The target is a bacterial Archease.

Target sequence: MDKQEQTQPSPDTAARPATAHAAVQPRWEHFEHKADIGVRGIGPSIESAFEQAALALVAVCTDPARVRPVVQVELQCAAPTPELLLVEWLNALIFEMATRKMLFSRFSVQIDDQKLRATVWGEPIDVARHEPAVEVKGATYAELVVQRAADGAWVAQCVVDV

Starting binder sequence: QDDEEEFYEEFIEFLEEYRDEFDEEDFEETLRILREQFDGDDETRRELKLMLAFFRWHRDNGDDNDFDRFKKKFLRALRRILLRR

The predicted pose of the binder on its target:
């Protein structure tokens, strides 16, 4: 009811200051890289950052908000490092979208050492609703970063070839 | 300088070890481009190191079909990195 006084709730009440990742809001970004597009996921965990990187990837092709998350697909991949695992993750999604003729808008990622398992949700491409723009050809190693920033946020990013 | 030249020489020697695994025309074209990138920047060198590590991992951990599929994509990905510059 009283929402007009959102000036600043007290930050020192019952907060968990030692758990900074709980304050990190998952988000994705694009960044420019010559004729191609960089995709970046940010989140409180490496899994969340990978989920956001996948949203960034889909956002190259369409508006993810226009993709209904109604058909479930499971996938997995593996790689020796988190950076290479990100590239495998994005390339697996590109492969699935191309071969199934689907777009995805929801992702649940689990990472255990060198292995990634995911459930992803989407639907078959509908040209009228999705207005797909460009097909991504592949994730590359350019600008490839997977790291935990000083504020506790995980960042997962690379350039994708369009 | 000398470390950069040494890296590219090592990378070329690695590729030569696997020459027979690739299409000859694609392989020779890739080597030509790689030698022209002798003074490549730090970003390119980092990307090549990642590609080398991933190649070795697939060789050691993939089954024969996974490795064959990876090899077919490898030279194309490498040339894309080199020709971007």
């Amino acid at each position: 009811m009283d929402k007009q006084e959102q000036t600043q709730p007290s930050p020192d009440t019952a907060a968990r200051p030692a758990t900074a990742h709980a304050a990190v809001q998952p988000r994705w970004e694009h960044f420019e890289h010559k004729a191609d597009i960089g995709v970046r996921g940010i989140g409180p965990s490496i899994e969340s950052a990978f989920e956001q990187a996948a949203l960034a990837l889909v956002a190259v092709c369409t508006d993810p908000a226009r993709v209904r998350p109604v058909v479930q697909v499971e996938l997995q991949c593996a790689a020796p490092t988190p950076e290479l695992l990100l590239v495998e993750w994005l390339n697996a999604l590109i492969f699935e979208m191309a071969t199934r003729k689907m777009l995805f808008s929801r992702f649940s990622v689990q990472i255990d050492d060198q292995k990634l398992r995911a459930t992803v949700w989407g639907e078959p491409i509908d040209v009228a609703r999705h207005e797909p723009a460009v097909e991504v050809k592949g994730a590359t190693y350019a600008e490839l970063v997977v790291q935990r920033a000083a504020d506790g946020a995980w960042v997962a990013q690379c350039v994708v070839d369009v | 300088q000398d470390d950069e030249e040494e890296f590219y020489e090592e990378f070329i020697e690695f590729l030569e070890e696997y020459r027979d695994e690739f299409d000859e025309e694609d392989f020779e074209e890739t080597l030509r481009i790689l030698r022209e990138q002798f003074d490549g920047d730090d970003e390119t060198r980092r990307e090549l190191k990642l590609m080398l590590a991933f190649f070795r991992w697939h060789r050691d951990n993939g089954d024969d079909n996974d490795f064959d599929r990876f090899k077919k994509k490898f030279l194309r990905a490498l040339r894309r990195i080199l020709l971007r510059r």

All structures and effects described here come from a structure prediction model and may not reflect real binding.

Round 1 tries E43L+E47V. The binder's Glu43 sits near the like-charged Glu143 of the target, while its Glu47 lies against target Tyr141 and Ala142 and hydrogen-bonds to the Ala142 backbone. For this pair, the model expects binding to fall sharply from that of the parent sequence, the best design so far. The variant cannot be placed reliably. Losing the reach of Glu47 may be responsible, but the two mutations cannot be separated.

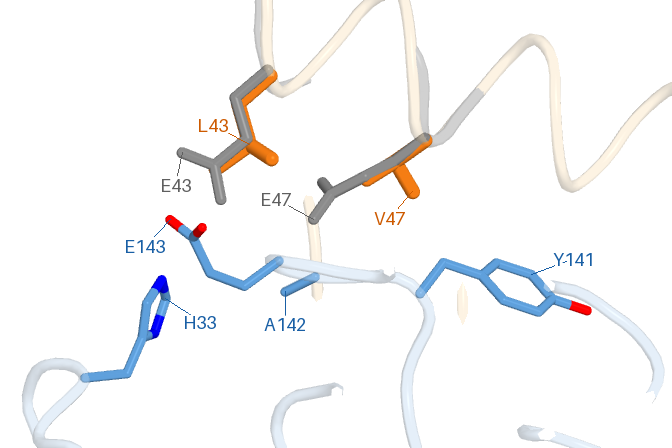
E43L+E47V overlaid on the parent's pose near target Tyr141, Ala142 and Glu143, with old side chains gray, new ones orange and target residues blue. Dashes in these pictures mark polar contacts in a single prediction; the text counts only contacts that most of the models share.

Round 2 makes E47D alone, at the glutamate touching target Tyr141 and Ala142. This binder is predicted to underperform the parent sequence. Its placement is again uncertain. Aspartate keeps the charge but is one carbon shorter, which suggests that length matters here.

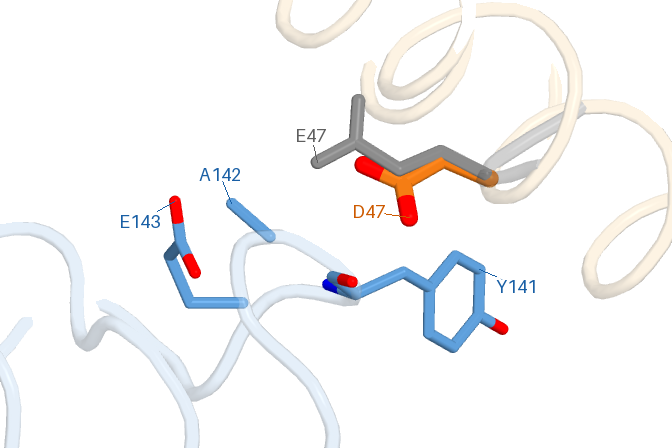
E47D overlaid on the parent's pose, with target Tyr141, Ala142 and Glu143.

Round 3 tests R80N+R85K. Binder Arg80 forms salt bridges with target Asp36 and Asp161, and binder Arg85 lies near the target's positive Lys34. The prediction classes the pair as affinity-neutral, and the parent sequence stays. Neither new residue holds a steady contact, so the salt bridges appear dispensable.

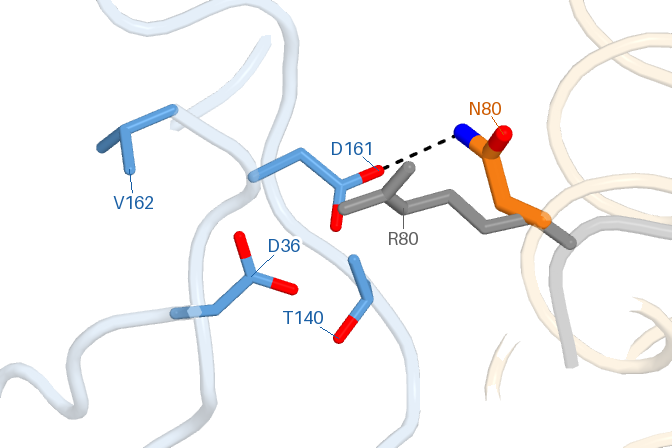
R80N with target Asp36, Thr140, Asp161 and Val162.

In round 4, R80D reverses the charge of that same salt-bridging arginine. The model expects binding to hold, and the mutation is not kept. Asp80 makes no lasting contact; elsewhere, binder Leu50 picks up target Leu84 and binder Glu47 lets go of its packing on Ala142. Exposed salt bridges often add little because water competes for the charges, which may apply here.

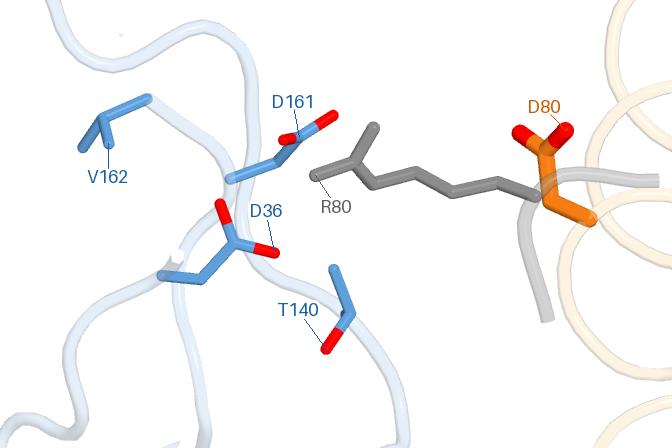
R80D with target Asp36, Thr140, Asp161 and Val162.

Round 5 brings M51L, at a binder methionine resting on target Tyr141. The mutant is predicted to outbind the parent sequence and takes its place. Leu51 touches the same tyrosine. Binder Trp57 gains a hydrogen bond to target Gln114, while Glu47 loses its backbone hydrogen bond and Arg80 its packing on Asp161. Leucine is less flexible than methionine and may fit the ring at a lower entropic cost.

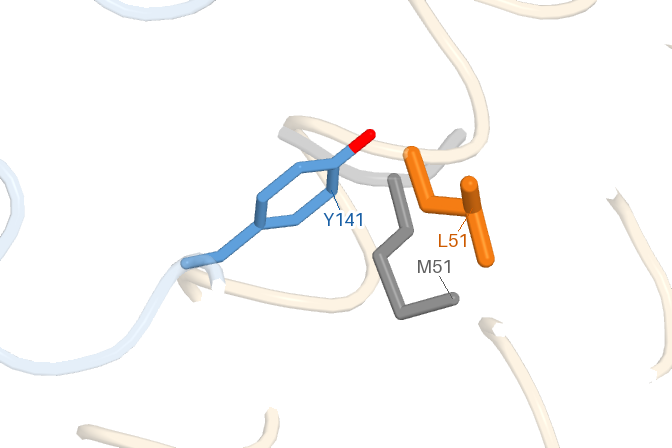
M51L beside target Tyr141.

Round 6 tries E47K+L51R. Both original binder residues touch target Tyr141, and Glu47 also reaches Ala142. The pair is classed as strongly affinity-reducing in the prediction. No dependable binding arrangement emerges. Two positive charges may be costly to bury against the ring, though either mutation could dominate.

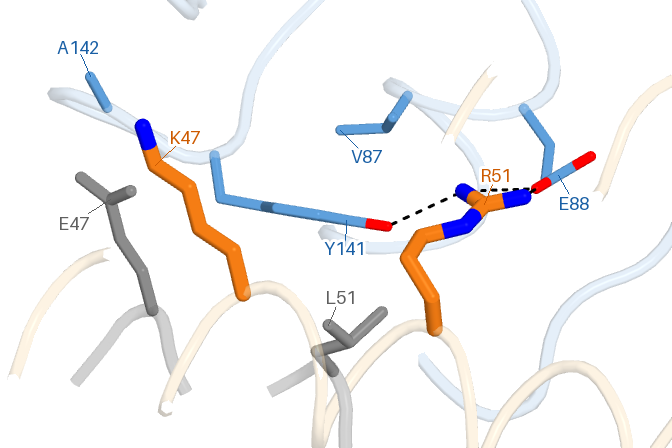
E47K+L51R with target Val87, Glu88, Tyr141 and Ala142.

Round 7 makes A53L, at a binder alanine with no regular target contact. Here the model expects binding to rise, and the mutation joins M51L in the parent sequence. Leu53 reaches target Pro80. The larger side chain probably covers a nonpolar patch that alanine is too short to reach.

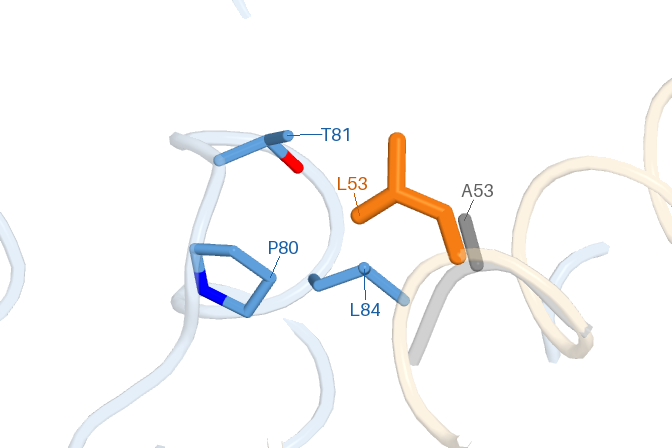
A53L with target Pro80, Thr81 and Leu84.

Round 8 returns to E47D in the current parent sequence, where binder Glu47 lies against target Tyr141. This binder is predicted to underperform its parent by a wide margin. Asp47 still touches the tyrosine, so the contacts do not explain the drop. The shorter chain may hold its charge too close to the ring, and aspartate is also a poorer helix former.

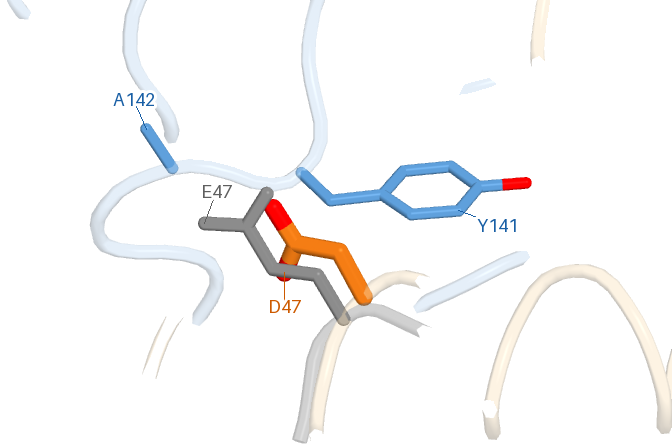
E47D with target Tyr141 and Ala142.

Round 9 tests L50E+L51I. Binder Leu50 touches target Leu84 and Tyr141, and Leu51 shares that tyrosine. The prediction classes this mutant as strongly affinity-reducing. Glu50 gives up the packing and sits near the target's negative Glu83, while Ile51 keeps its tyrosine contact. New contacts from binder Leu53 to Leu84 and Arg80 to Asp36 do not compensate. Charge repulsion and lost nonpolar contact are plausible causes, but isoleucine's shape may also contribute.

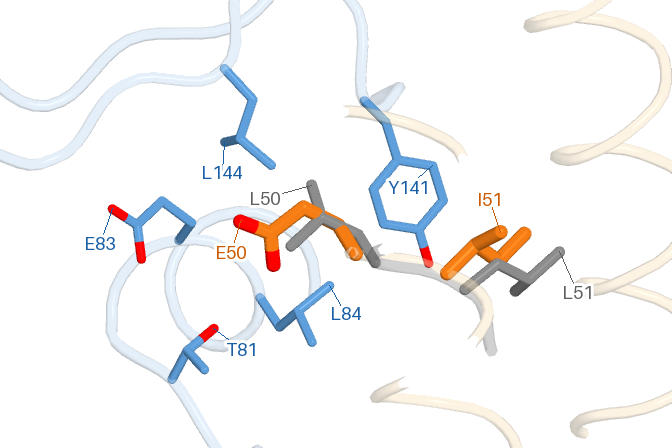
L50E+L51I with target Glu83, Leu84, Tyr141 and Leu144.

In round 10, L51Q replaces the binder leucine lying on target Tyr141. The model expects binding to fall. Gln51 keeps the contact and even adds a hydrogen bond to the tyrosine. That bond probably fails to repay the cost of pulling an amide out of water.

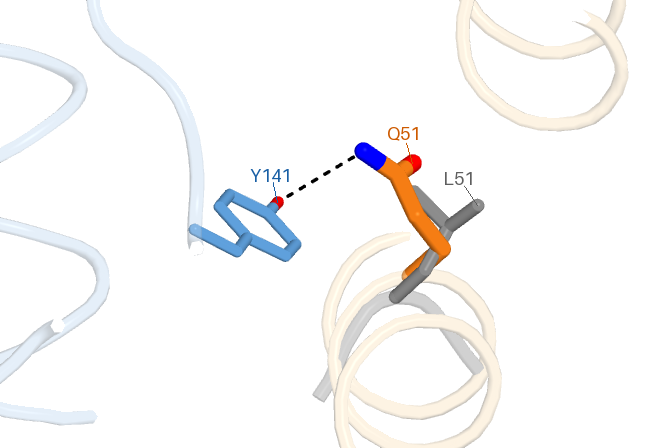
L51Q beside target Tyr141.

Round 11 makes E47M, at the binder glutamate against target Tyr141. The mutant is predicted to match the parent sequence, which is retained. Met47 touches both Tyr141 and Ala142. The negative charge therefore seems unnecessary, provided a similarly long side chain takes its place.

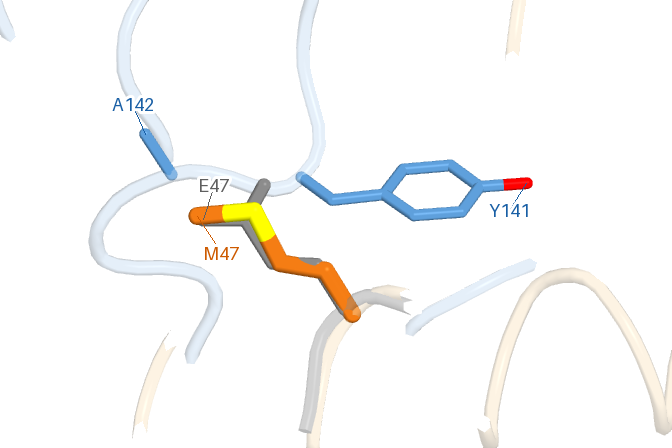
E47M with target Tyr141 and Ala142.

Round 12 tries R84E, in the binder's tail, where Arg84 only grazes target Lys34, Asp36, Thr140 and Asp161. The mutation is classed as affinity-neutral by the model and is not kept. Glu84 merely brushes Lys34, probably too loosely for its charge to matter.

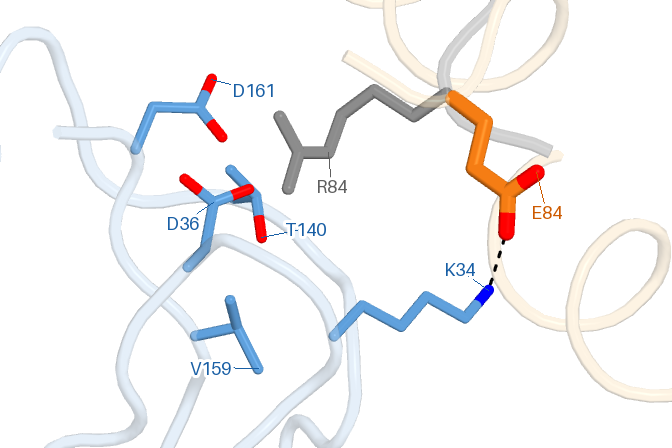
R84E with target Lys34, Asp36, Thr140 and Asp161.

Round 13 combines E47M+L50F. Binder Glu47 touches target Tyr141, and Leu50 touches both Leu84 and Tyr141. For this pair, the model expects binding to rise, and both mutations enter the parent sequence. Met47 covers Tyr141 and Ala142, while Phe50 spans Glu83, Leu84, Tyr141 and Leu144. Binder Leu53 also gains target Thr81, and binder Arg84 approaches the like-charged Lys34. Since E47M alone is predicted to be neutral, the broad phenylalanine ring likely supplies the gain, although it may need methionine beside it.

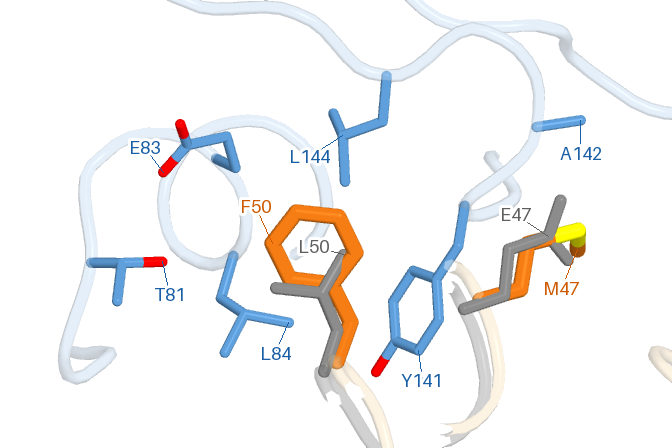
E47M+L50F with target Glu83, Leu84, Tyr141, Ala142 and Leu144.

Round 14 tests F54H. Binder Phe54 sits against target Ala79, Pro80, Leu84 and Glu88. This binder is predicted to match the parent sequence, so phenylalanine stays. His54 leaves Ala79 and Pro80, touches Leu84, Glu88 and Tyr141, and hydrogen-bonds to the last two. Its neighbors adjust: binder His58 bonds to Glu88, Trp57 swaps its Gln114 hydrogen bond for one to the Ala78 backbone, Leu53 shifts from Thr81 to Leu84, and Ile81 loses Tyr141. The polar gains seem to offset the lost packing.

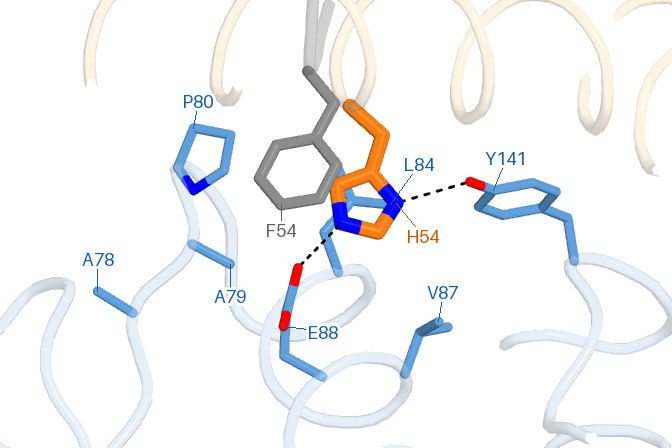
F54H with target Ala79, Pro80, Leu84, Glu88 and Tyr141.

Round 15 makes M47V+L53W. Binder Met47 lies on target Tyr141 and Ala142, and Leu53 on Pro80 and Thr81. The predicted effect is strongly affinity-reducing. The model finds no convincing placement. Valine may be too short, tryptophan too bulky, or both.

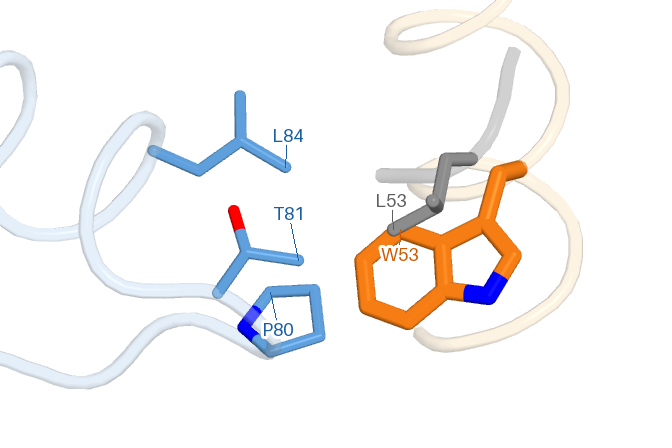
L53W overlaid on the parent's pose, with target Pro80, Thr81 and Leu84.

Round 16 tries L51N, again at the binder leucine against target Tyr141. The model expects binding to fall steeply. The variant's position on the target is unresolved. Asparagine is polar like glutamine but shorter, so it probably covers the ring even less well.

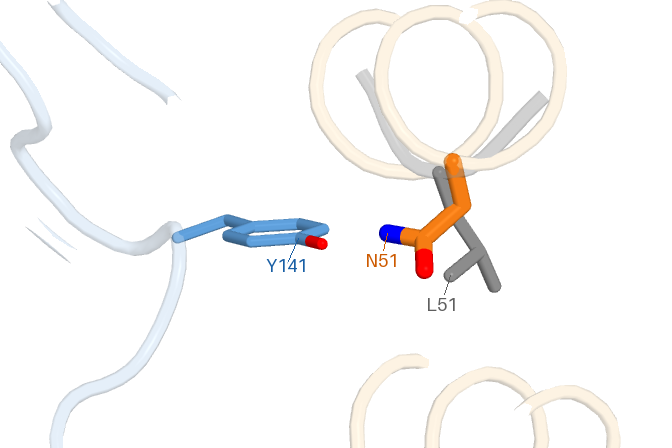
L51N overlaid on the parent's pose beside target Tyr141.

The best design overall comes from round 13 and carries E47M+L50F+M51L+A53L. It is predicted to bind far better than the starting sequence, with a confidently modelled interface.

Final binder sequence: QDDEEEFYEEFIEFLEEYRDEFDEEDFEETLRILREQFDGDDETRRMLKFLLLFFRWHRDNGDDNDFDRFKKKFLRALRRILLRR

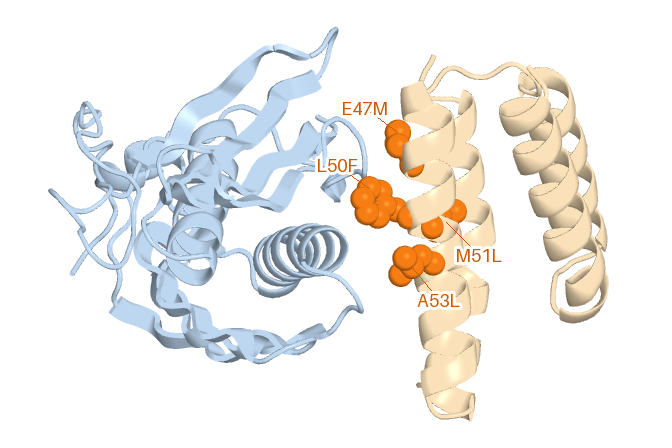
The final complex, with the target pale blue, the binder pale orange and side chains that differ from the start as orange spheres.

The predictions favor a largely nonpolar face on the binder's third helix, covering target Tyr141, Leu84 and the loop around Pro80. Binder positions 47, 50 and 51 gather around Tyr141. Position 47 favors a long side chain, methionine or glutamate; position 50 favors phenylalanine, tested alongside Met47; and position 51 favors leucine. Leucine at 53 extends the face to Pro80. Position 54 accepts either a phenylalanine or a hydrogen-bonding histidine. Binder Trp57, against Ala78 to Pro80, and Arg46, bonded to the Leu144 backbone, also contribute contacts, though neither is mutated.

The predictions argue against aspartate at 47 and polar amides at 51. Valine or lysine at 47, glutamate at 50, arginine or isoleucine at 51 and tryptophan at 53 are also suspect, but each appears only in double mutants. Changes at binder positions 80, 84 and 85 barely move predicted binding, so the model favors close nonpolar packing at the center over tuning charges at the edge.